The target is a DUF7344 domain-containing protein from Halobacteria, possibly a single domain of it, and the binder is a helical minibinder of 91 residues. All structures and binding effects here are computed, not measured.

Target sequence: MEALDQIFNLLSEERRRYTLYFLEQQDDPAPVDEVAEQVAEWKTDGPPASIPEEKFEQIEVKLLHNDLPKASEAKYINYDSEERMVELTEAPPTFKAIISVAEIIERPDRNP

Starting design: SRLKEEIKEILEEVLEAVENGELTPEESIRFARRLFRLILELAEETDDEEDMRIIRKTFVVIVYLVIRSQGGDVDIEELERLIREILAELQ

Predicted starting complex, target first:
């Protein structure tokens, strides 16, 4: 399986895509709860105050149990489970380029 | 699901816009968005190597479209060649 195939498999889930977009914007490791907050905001079309607490918690649980382990096994992130901190690895330029392209596509600044 | 047929239709629209010199930055990002969603859906449904080749090549087209959407120069001849190659595989 080519490395590109592995990347597309990782990106098939919206929650994982948003996680990677947020982490690319960070210079330092980020707390998982901060990641979950940003992911919840991007998945919601309303203001942040309209986001139910249960949604934040559900996203955080899925990050901790599914997405972060999967991305860490693929070696695209470093996840410190004791401190609950996460960051992108020094991933290949191809991976970073793909994430940048995907972010441009999914985060339109304007509707047509 | 007719995901490959939808990809084919969009690629035909892109090729026509390129050939007519009418591919604007605004159209480019809209095409890229449509194609991106479809290849992610296809990647979720299949492990077939033929489908994965189509996905990988279509992603390169998406990259060209994103570059153009941001005002960048792209090699139009290479873009046309790649689209025709994908369409031949989708026949």
């Amino acid at each position: 399986m080519e490395a590109l195939d592995q990347i597309f498999n990782l990106l098939s889930e919206e929650r994982r895509r948003y996680t990677l977009y947020f982490l690319e914007q960070q210079d330092d490791p980020a707390p998982v709860d901060e990641v979950a907050e940003q992911v919840a905001e991007w998945k919601t079309d309303g203001p942040p105050a309209s986001i139910p607490e249960e949604k934040f918690e559900q996203i955080e649980v899925k990050l901790l149990h599914n997405d972060l382990p999967k991305a860490s096994e693929a070696k695209y992130i470093n996840y410190d489970s004791e401190e609950r901190m996460v960051e992108l690895t020094e991933a290949p330029p191809t991976f970073k380029a793909i994430i940048s392209v995907a972010e441009i596509i999914e985060r339109p600044d304007r509707n047509p | 699901s007719r995901l490959k047929e939808e990809i084919k239709e969009i690629l035909e629209e892109v090729l026509e816009a390129v050939e007519n010199g009418e591919l604007t930055p605004e159209e480019s990002i809209r095409f890229a968005r449509r194609l991106f969603r479809l290849i992610l859906e296809l990647a979720e449904e299949t492990d077939d190597e033929e489908d994965m080749r189509i996905i990988r090549k279509t992603f390169v087209v998406i990259v060209y479209l994103v570059i153009r959407s941001q005002g960048g120069d792209v090699d139009i001849e290479e873009l046309e060649r790649l689209i025709r190659e994908i369409l031949a595989e989708l026949q």

The binder lays its second and third helices against the target. From helix 2, Arg33 hydrogen-bonds to the backbone of target Ile105, Phe36 lies against target Arg17, Ala102, Ile105 and Glu106, Arg37 pairs with target Glu106, and Leu40 meets target Leu11 and Arg17.

From helix 3, Ile55, Phe59 and Val66 cover a hydrophobic stretch made of target Phe8, Ile98, Val101, Ile104 and Ile105. Binder Glu49 and Met52 sit by target Asp5, and binder Arg56 forms salt bridges with target Glu2 and Asp5. This design is the first incumbent, the running best on which each variant is built.

## Variant 1: position 66

Mutating valine 66 to methionine gives a weaker predicted binder. The valine rests on target Val101, Ile104 and Ile105, whereas the variant cannot be placed reliably on the target. Methionine may fit this patch less well, but there are no new contacts to show how. Val66 stays.

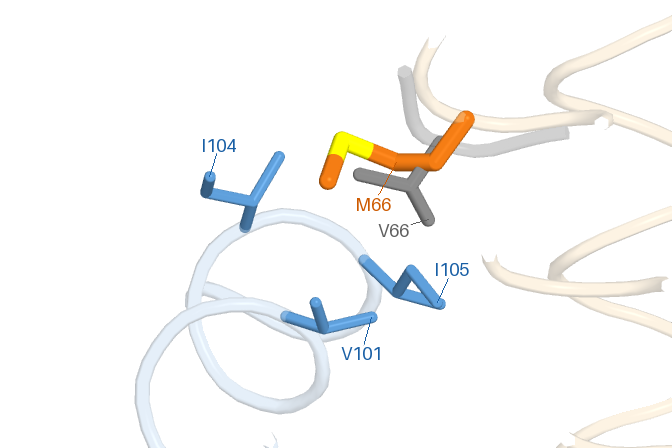
Valine 66 to methionine beside target Val101, Ile104 and Ile105, with the old side chain gray, the new one orange and target residues blue. The close-ups each come from a single predicted structure, whose polar contacts are dashed; the text goes by what most predictions agree on, which may be fewer bonds.

## Variant 2: position 55

Once isoleucine 55 is changed to valine, the binder is predicted to hold the target more tightly. Both side chains lie against target Phe8, so the contacts do not explain the gain. Perhaps the shorter one lets helix 3 settle more comfortably against the ring. This variant becomes the incumbent.

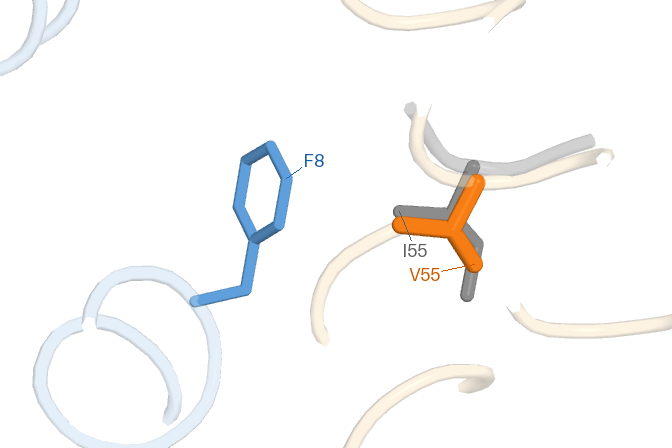
Isoleucine 55 to valine beside target Phe8.

## Variant 3: position 56

With arginine 56 changed to histidine, the modelled interface is about as strong as before. Histidine keeps the contact with target Leu4, adds one with target Phe8, and trades the salt bridge to target Asp5 for a hydrogen bond. Binder Glu49 also no longer sits close to that aspartate. The gains and losses plausibly cancel, and Arg56 stays.

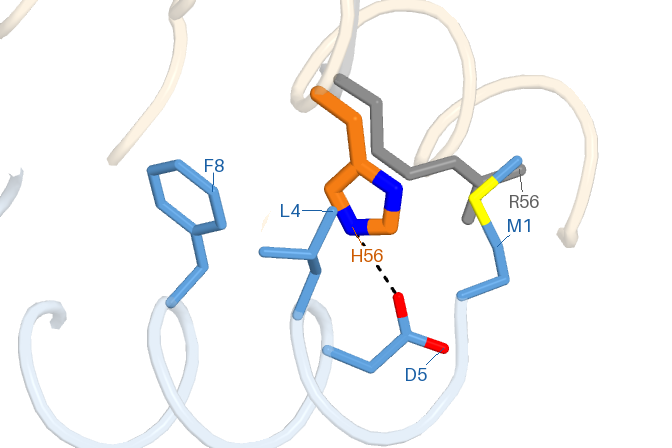
Arginine 56 to histidine beside target Met1, Leu4, Asp5 and Phe8.

## Variant 4: positions 40 and 66

Changing leucine 40 to phenylalanine and valine 66 to isoleucine gives a far weaker predicted binder. In the incumbent, Leu40 meets target Leu11 and Arg17, and Val66 covers the patch around target Ile104. The variant has no dependable binding arrangement. Crowding is possible, but this pair cannot assign it to either mutation. Both are dropped.

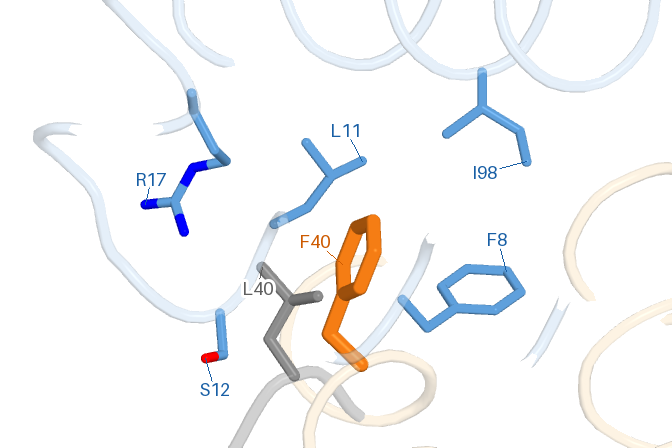
Leucine 40 to phenylalanine beside target Phe8, Leu11, Ser12, Arg17 and Ile98.

## Variant 5: position 49

Once glutamate 49 becomes aspartate, the binder is expected to bind much as before. The glutamate sits near the like charge of target Asp5, while the shorter aspartate makes no lasting target contact. That repulsion therefore seems to cost little. The incumbent stands.

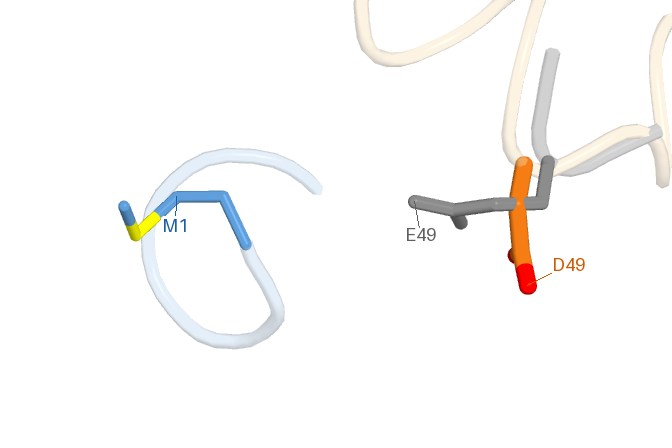
Glutamate 49 to aspartate near target Met1.

## Variant 6: positions 40 and 63

With leucine 40 changed to methionine and valine 63 to alanine, the predicted interface becomes stronger. Binder Met40 keeps leucine's contacts with target Leu11 and Arg17 and also reaches target Phe8 and Ser12. A flexible, unbranched side chain may follow this surface better.

Binder Ala63 just grazes target Val101, where valine had no steady contact. Elsewhere, binder Arg56 gains target Phe8, binder Val66 loses target Val101, and binder Glu44 comes near the like charge of target Glu13. The mutations are not separated here, and both pass into the new incumbent.

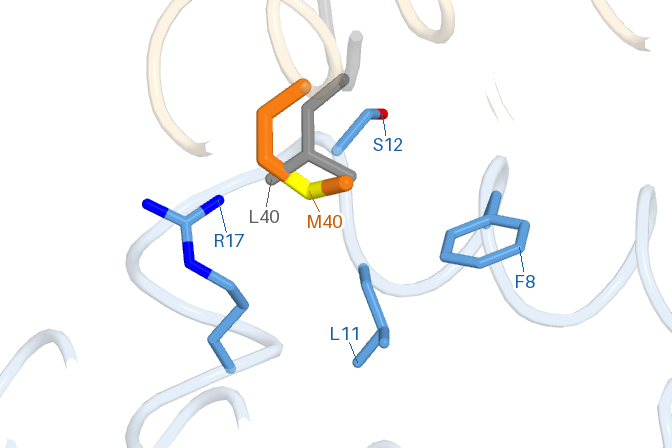
Leucine 40 to methionine beside target Phe8, Leu11, Ser12 and Arg17.

## Variant 7: position 59

Mutating phenylalanine 59 to asparagine yields a far weaker predicted binder. The ring spans target Phe8, Ile98 and Val101, and without it no convincing complex emerges. A small polar amide probably cannot cover this hydrophobic surface. Phe59 stays.

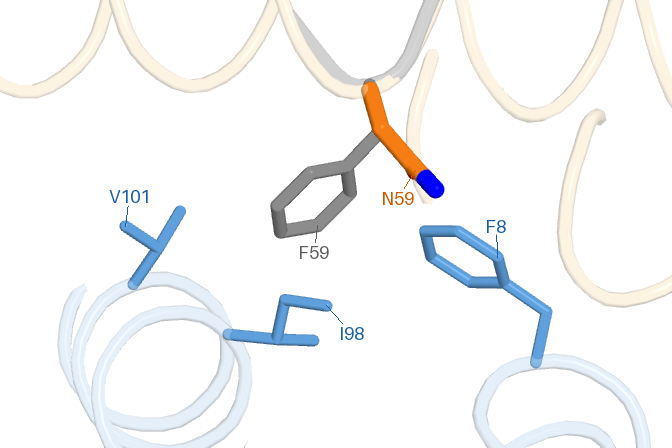
Phenylalanine 59 to asparagine, laid onto the incumbent's pose, beside target Phe8, Ile98 and Val101.

## Variant 8: positions 33 and 56

After changing arginine 33 to methionine and arginine 56 to tryptophan, predicted binding is about the same. Binder Met33 still lies on target Ile105, losing the backbone hydrogen bond but also the repulsion from target Arg107. Binder Trp56 retains target Met1, Leu4 and Phe8 without the salt bridge to target Asp5, and binder Met52 gains target Phe8. Nonpolar contact may offset the lost polar bonds. Neither mutation is kept.

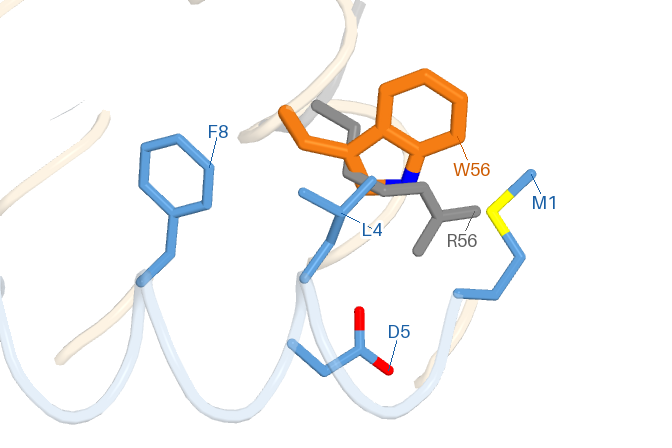
Arginine 56 to tryptophan beside target Met1, Leu4, Asp5 and Phe8.

## Variant 9: positions 36 and 59

With phenylalanine 36 changed to arginine and phenylalanine 59 to aspartate, the computed interface becomes far weaker. The first ring covers target Arg17, Ala102, Ile105 and Glu106, and the second covers target Phe8, Ile98 and Val101. With charges in their place, the binder's position is uncertain. Lost packing and the cost of burying charge are likely causes. Both rings stay.

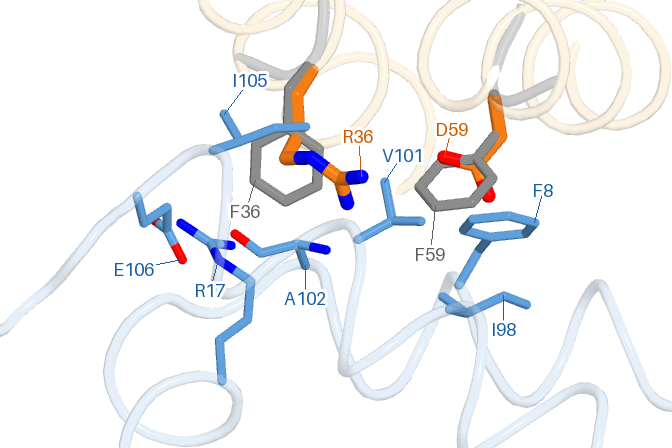
Phenylalanine 36 to arginine and phenylalanine 59 to aspartate, laid onto the incumbent's pose, with target residues including Phe8, Arg17, Val101 and Ile105.

## Variant 10: position 66

On its own, valine 66 to isoleucine makes a far weaker predicted binder. Isoleucine keeps valine's contacts with target Ile104 and Ile105 and adds target Val101, so the contacts do not account for the loss. Its larger, stiff, beta-branched shape may disturb how the helix sits. Val66 is retained.

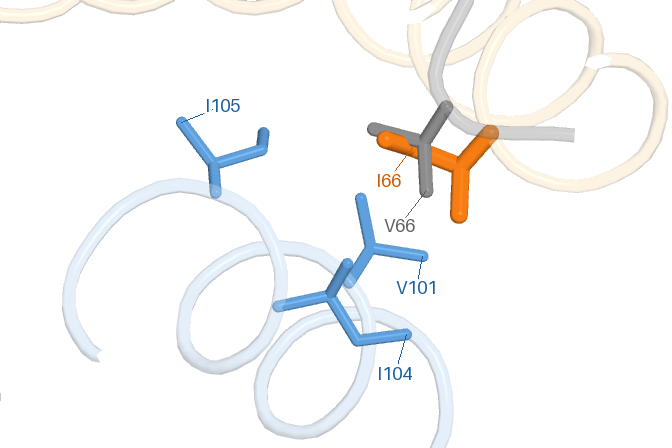
Valine 66 to isoleucine beside target Val101, Ile104 and Ile105.

## Variant 11: positions 29 and 77

Once isoleucine 29 is changed to methionine and glutamate 77 to lysine, the binder is predicted to bind more tightly. On helix 2, isoleucine only brushes target Ile105, and methionine brushes target Ile104 as well. Position 77, on helix 4, has no steady target contact in either form. Longer reach or a less negative binder could help, but these faint contacts do not settle which. Both mutations join the incumbent.

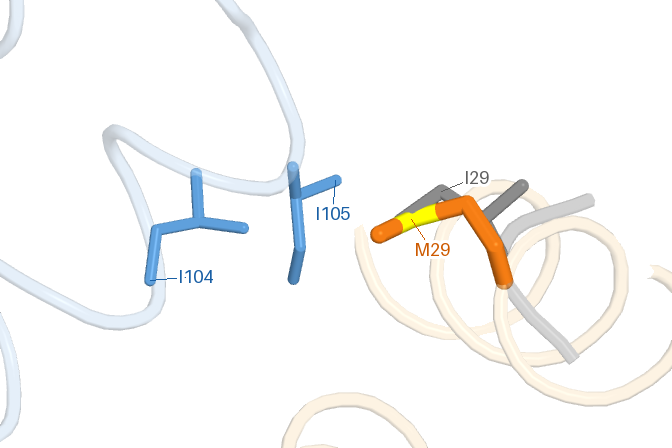
Isoleucine 29 to methionine beside target Ile104 and Ile105.

## Variant 12: positions 50 and 70

With glutamate 50 changed to arginine and glutamine 70 to arginine, the modelled interface becomes weaker. Binder position 50 has no lasting target contact either way, and binder Arg70 lies against target Ile104 as the glutamine does. The contacts leave the loss unexplained, and both helix 3 mutations are dropped.

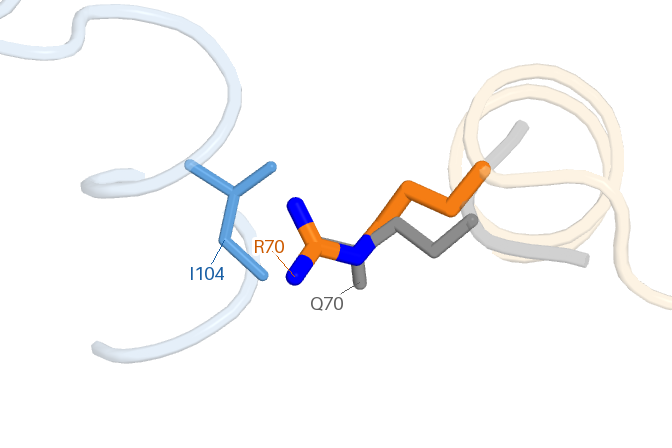
Glutamine 70 to arginine beside target Ile104.

## Variant 13: positions 40 and 44

Changing methionine 40 to proline and glutamate 44 to asparagine produces a far weaker predicted binder. Binder Pro40 touches target Leu11 and Ser12 but loses target Arg17, and binder Arg56 loses target Phe8. Binder Asn44 escapes the repulsion from target Glu13, hydrogen-bonds to target Asn9 and meets target Ser12. Proline may distort helix 2 enough to outweigh those gains, although it is not tested alone. The incumbent stands.

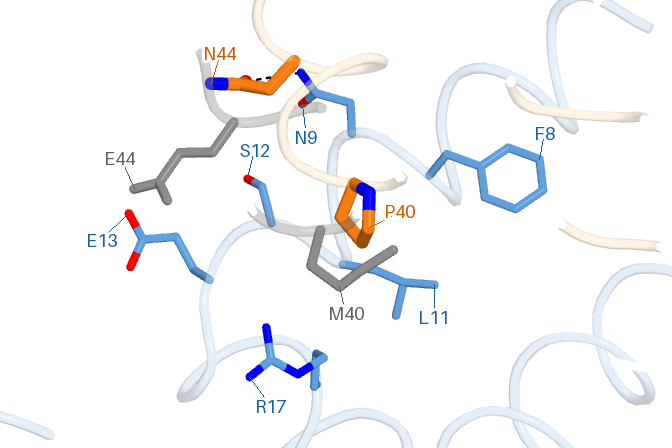
Methionine 40 to proline and glutamate 44 to asparagine, with target residues including Asn9, Leu11, Ser12, Glu13 and Arg17.

## Variant 14: positions 33 and 66

After changing arginine 33 to lysine and valine 66 to glutamine, the binder is expected to bind about as before. Arginine lies on target Ile105 near the like charge of target Arg107, whereas lysine hydrogen-bonds to that isoleucine's backbone. Binder Gln66 keeps target Ile104 and Ile105 but loses target Val101.

Neighbours may compensate, as binder Ala63 settles on target Val101 and binder Met29 and Ile62 on target Ile105. Glutamine's tolerance here suggests that size alone does not govern position 66. Neither mutation is kept.

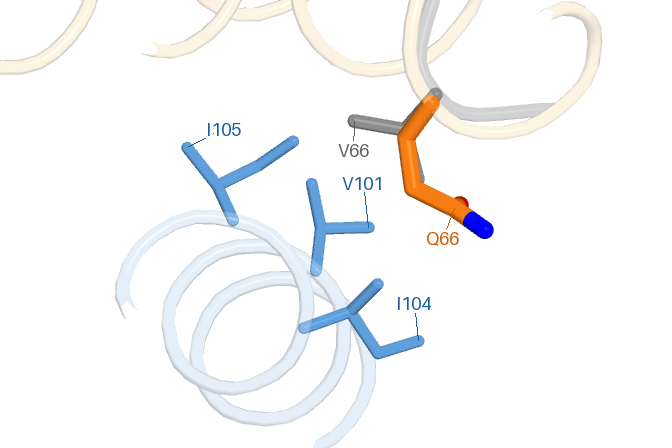
Valine 66 to glutamine beside target Val101, Ile104 and Ile105.

## Variant 15: position 44

With glutamate 44 changed to glycine, the predicted interface becomes stronger. The glutamate holds a negative charge near target Glu13. Glycine only skims target Ser12, and binder Met40 now rests against that serine. Less repulsion and a closer approach plausibly outweigh glycine's usual cost in a helix. This variant becomes the incumbent.

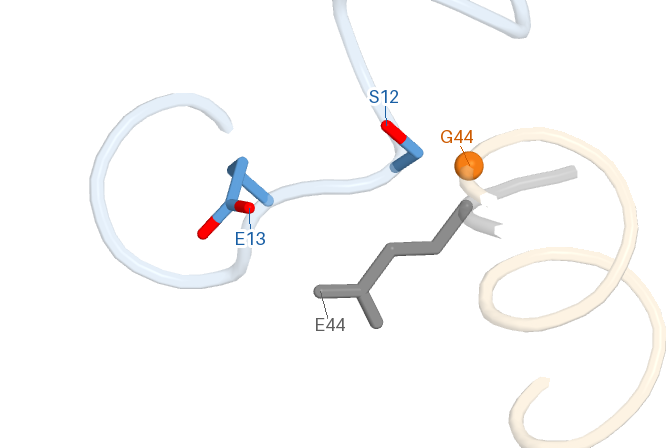
Glutamate 44 to glycine beside target Ser12 and Glu13.

## Variant 16: positions 45 and 72

Changing glutamate 45 to valine and glycine 72 to glutamate gives a binder predicted to be about equally effective. Neither position, one in helix 2 and the other in a loop, steadily touches the target before or after, which fits the outcome. The incumbent is unchanged.

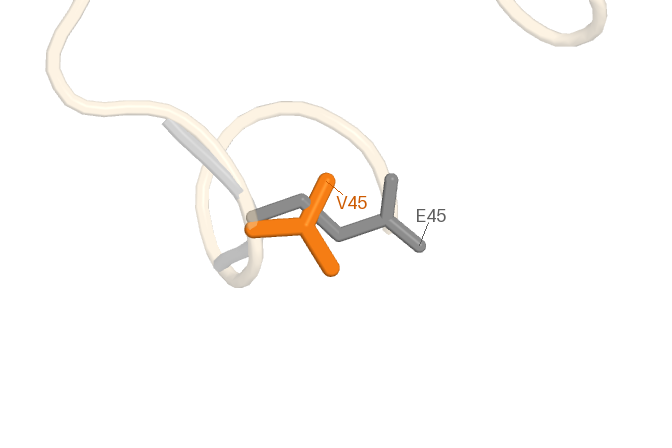
Glutamate 45 to valine, with no target residue close enough to draw.

## Variant 17: positions 4 and 67

Once lysine 4 is changed to threonine and isoleucine 67 to glutamine, computed binding remains about level. These binder positions, in helices 1 and 3, make no lasting target contact with either old or new side chains. Neither mutation is carried forward.

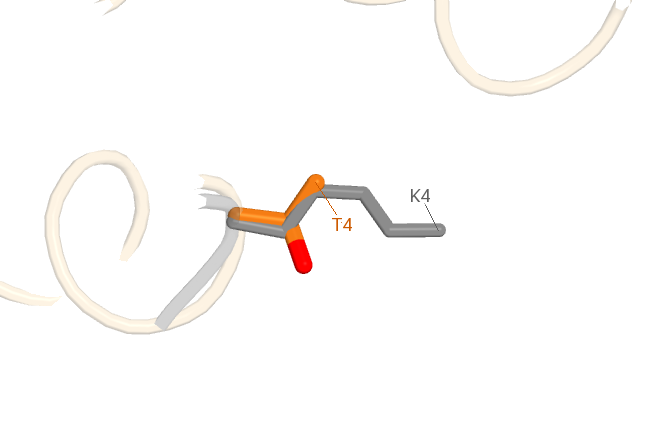
Lysine 4 to threonine, with no target residue near enough to show.

## Variant 18: position 63

With alanine 63 changed back to valine, the modelled interface is neither clearly stronger nor weaker. Valine meets target Val101 more fully, while binder Ala32 loses its contact with target Ile105. This suggests that Met40 supplied most of the gain in variant 6, though the background has since changed. Ala63 stays.

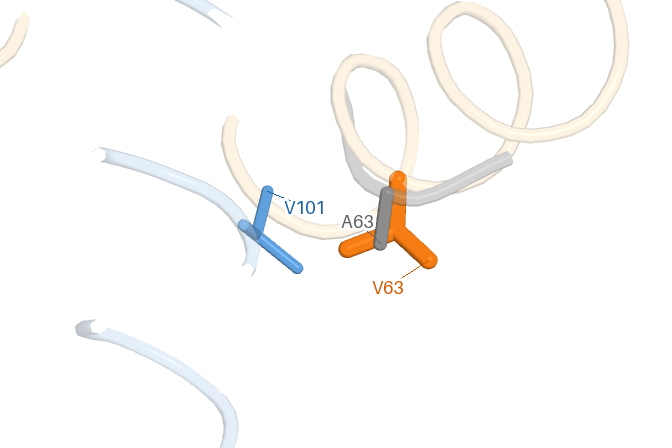
Alanine 63 to valine beside target Val101.

## Variant 19: position 36

Mutating phenylalanine 36 to glutamine gives a far weaker predicted binder. Glutamine still touches target Ala102 and Ile105 and hydrogen-bonds to the alanine's backbone, but loses target Arg17 and Glu106. Binder Met40 also loses target Ser12 and Arg17. The new hydrogen bond apparently cannot replace a broad ring that may also support neighbouring packing. Phe36 stays.

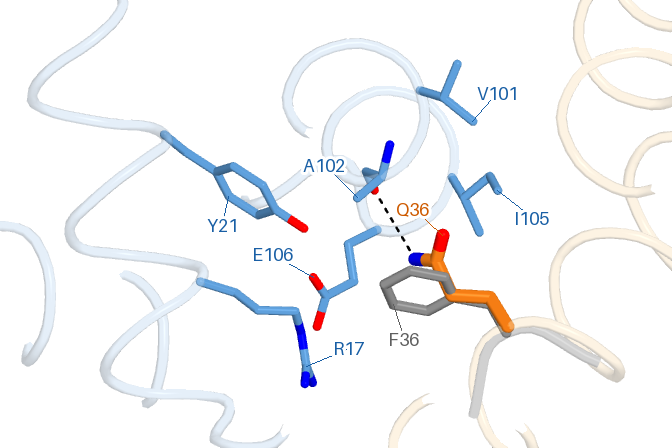
Phenylalanine 36 to glutamine, with target residues including Arg17, Ala102, Ile105 and Glu106.

## The final design

The overall best is variant 15, with a confidently modelled interface and far better predicted binding than the start. It carries isoleucine 29 to methionine, leucine 40 to methionine, glutamate 44 to glycine, isoleucine 55 to valine, valine 63 to alanine and glutamate 77 to lysine.

Final sequence: SRLKEEIKEILEEVLEAVENGELTPEESMRFARRLFRLIMELAGETDDEEDMRIVRKTFVVIAYLVIRSQGGDVDIKELERLIREILAELQ

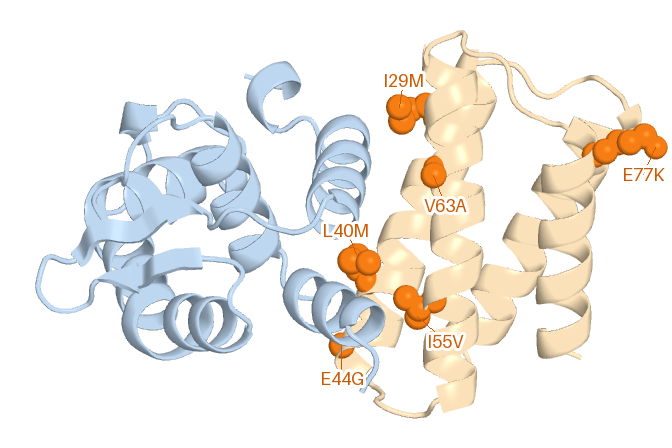
The whole final complex, with the target pale blue, the binder pale orange and side chains that differ from the start as orange spheres.

## What this target wants

The predictions favor a hydrophobic interface built on aromatic rings: binder Phe36 against target Arg17, Ala102, Ile105 and Glu106, and binder Phe59 against target Phe8, Ile98 and Val101. Around these, they favor a flexible methionine at binder position 40, a compact valine at 55, and glycine over glutamate at 44, near target Glu13. Valine is the best-supported choice at 66, against target Ile104 and Ile105. Binder Met29 and Lys77 are supported only as a pair.

Binder Arg33 and Arg56 supply a backbone hydrogen bond and salt bridges, yet the replacements tried leave predicted binding about level. The predictions argue against polar or charged replacements for the rings, against methionine or isoleucine at 66 and, on paired evidence only, against proline or phenylalanine at 40 and arginines at 50 and 70.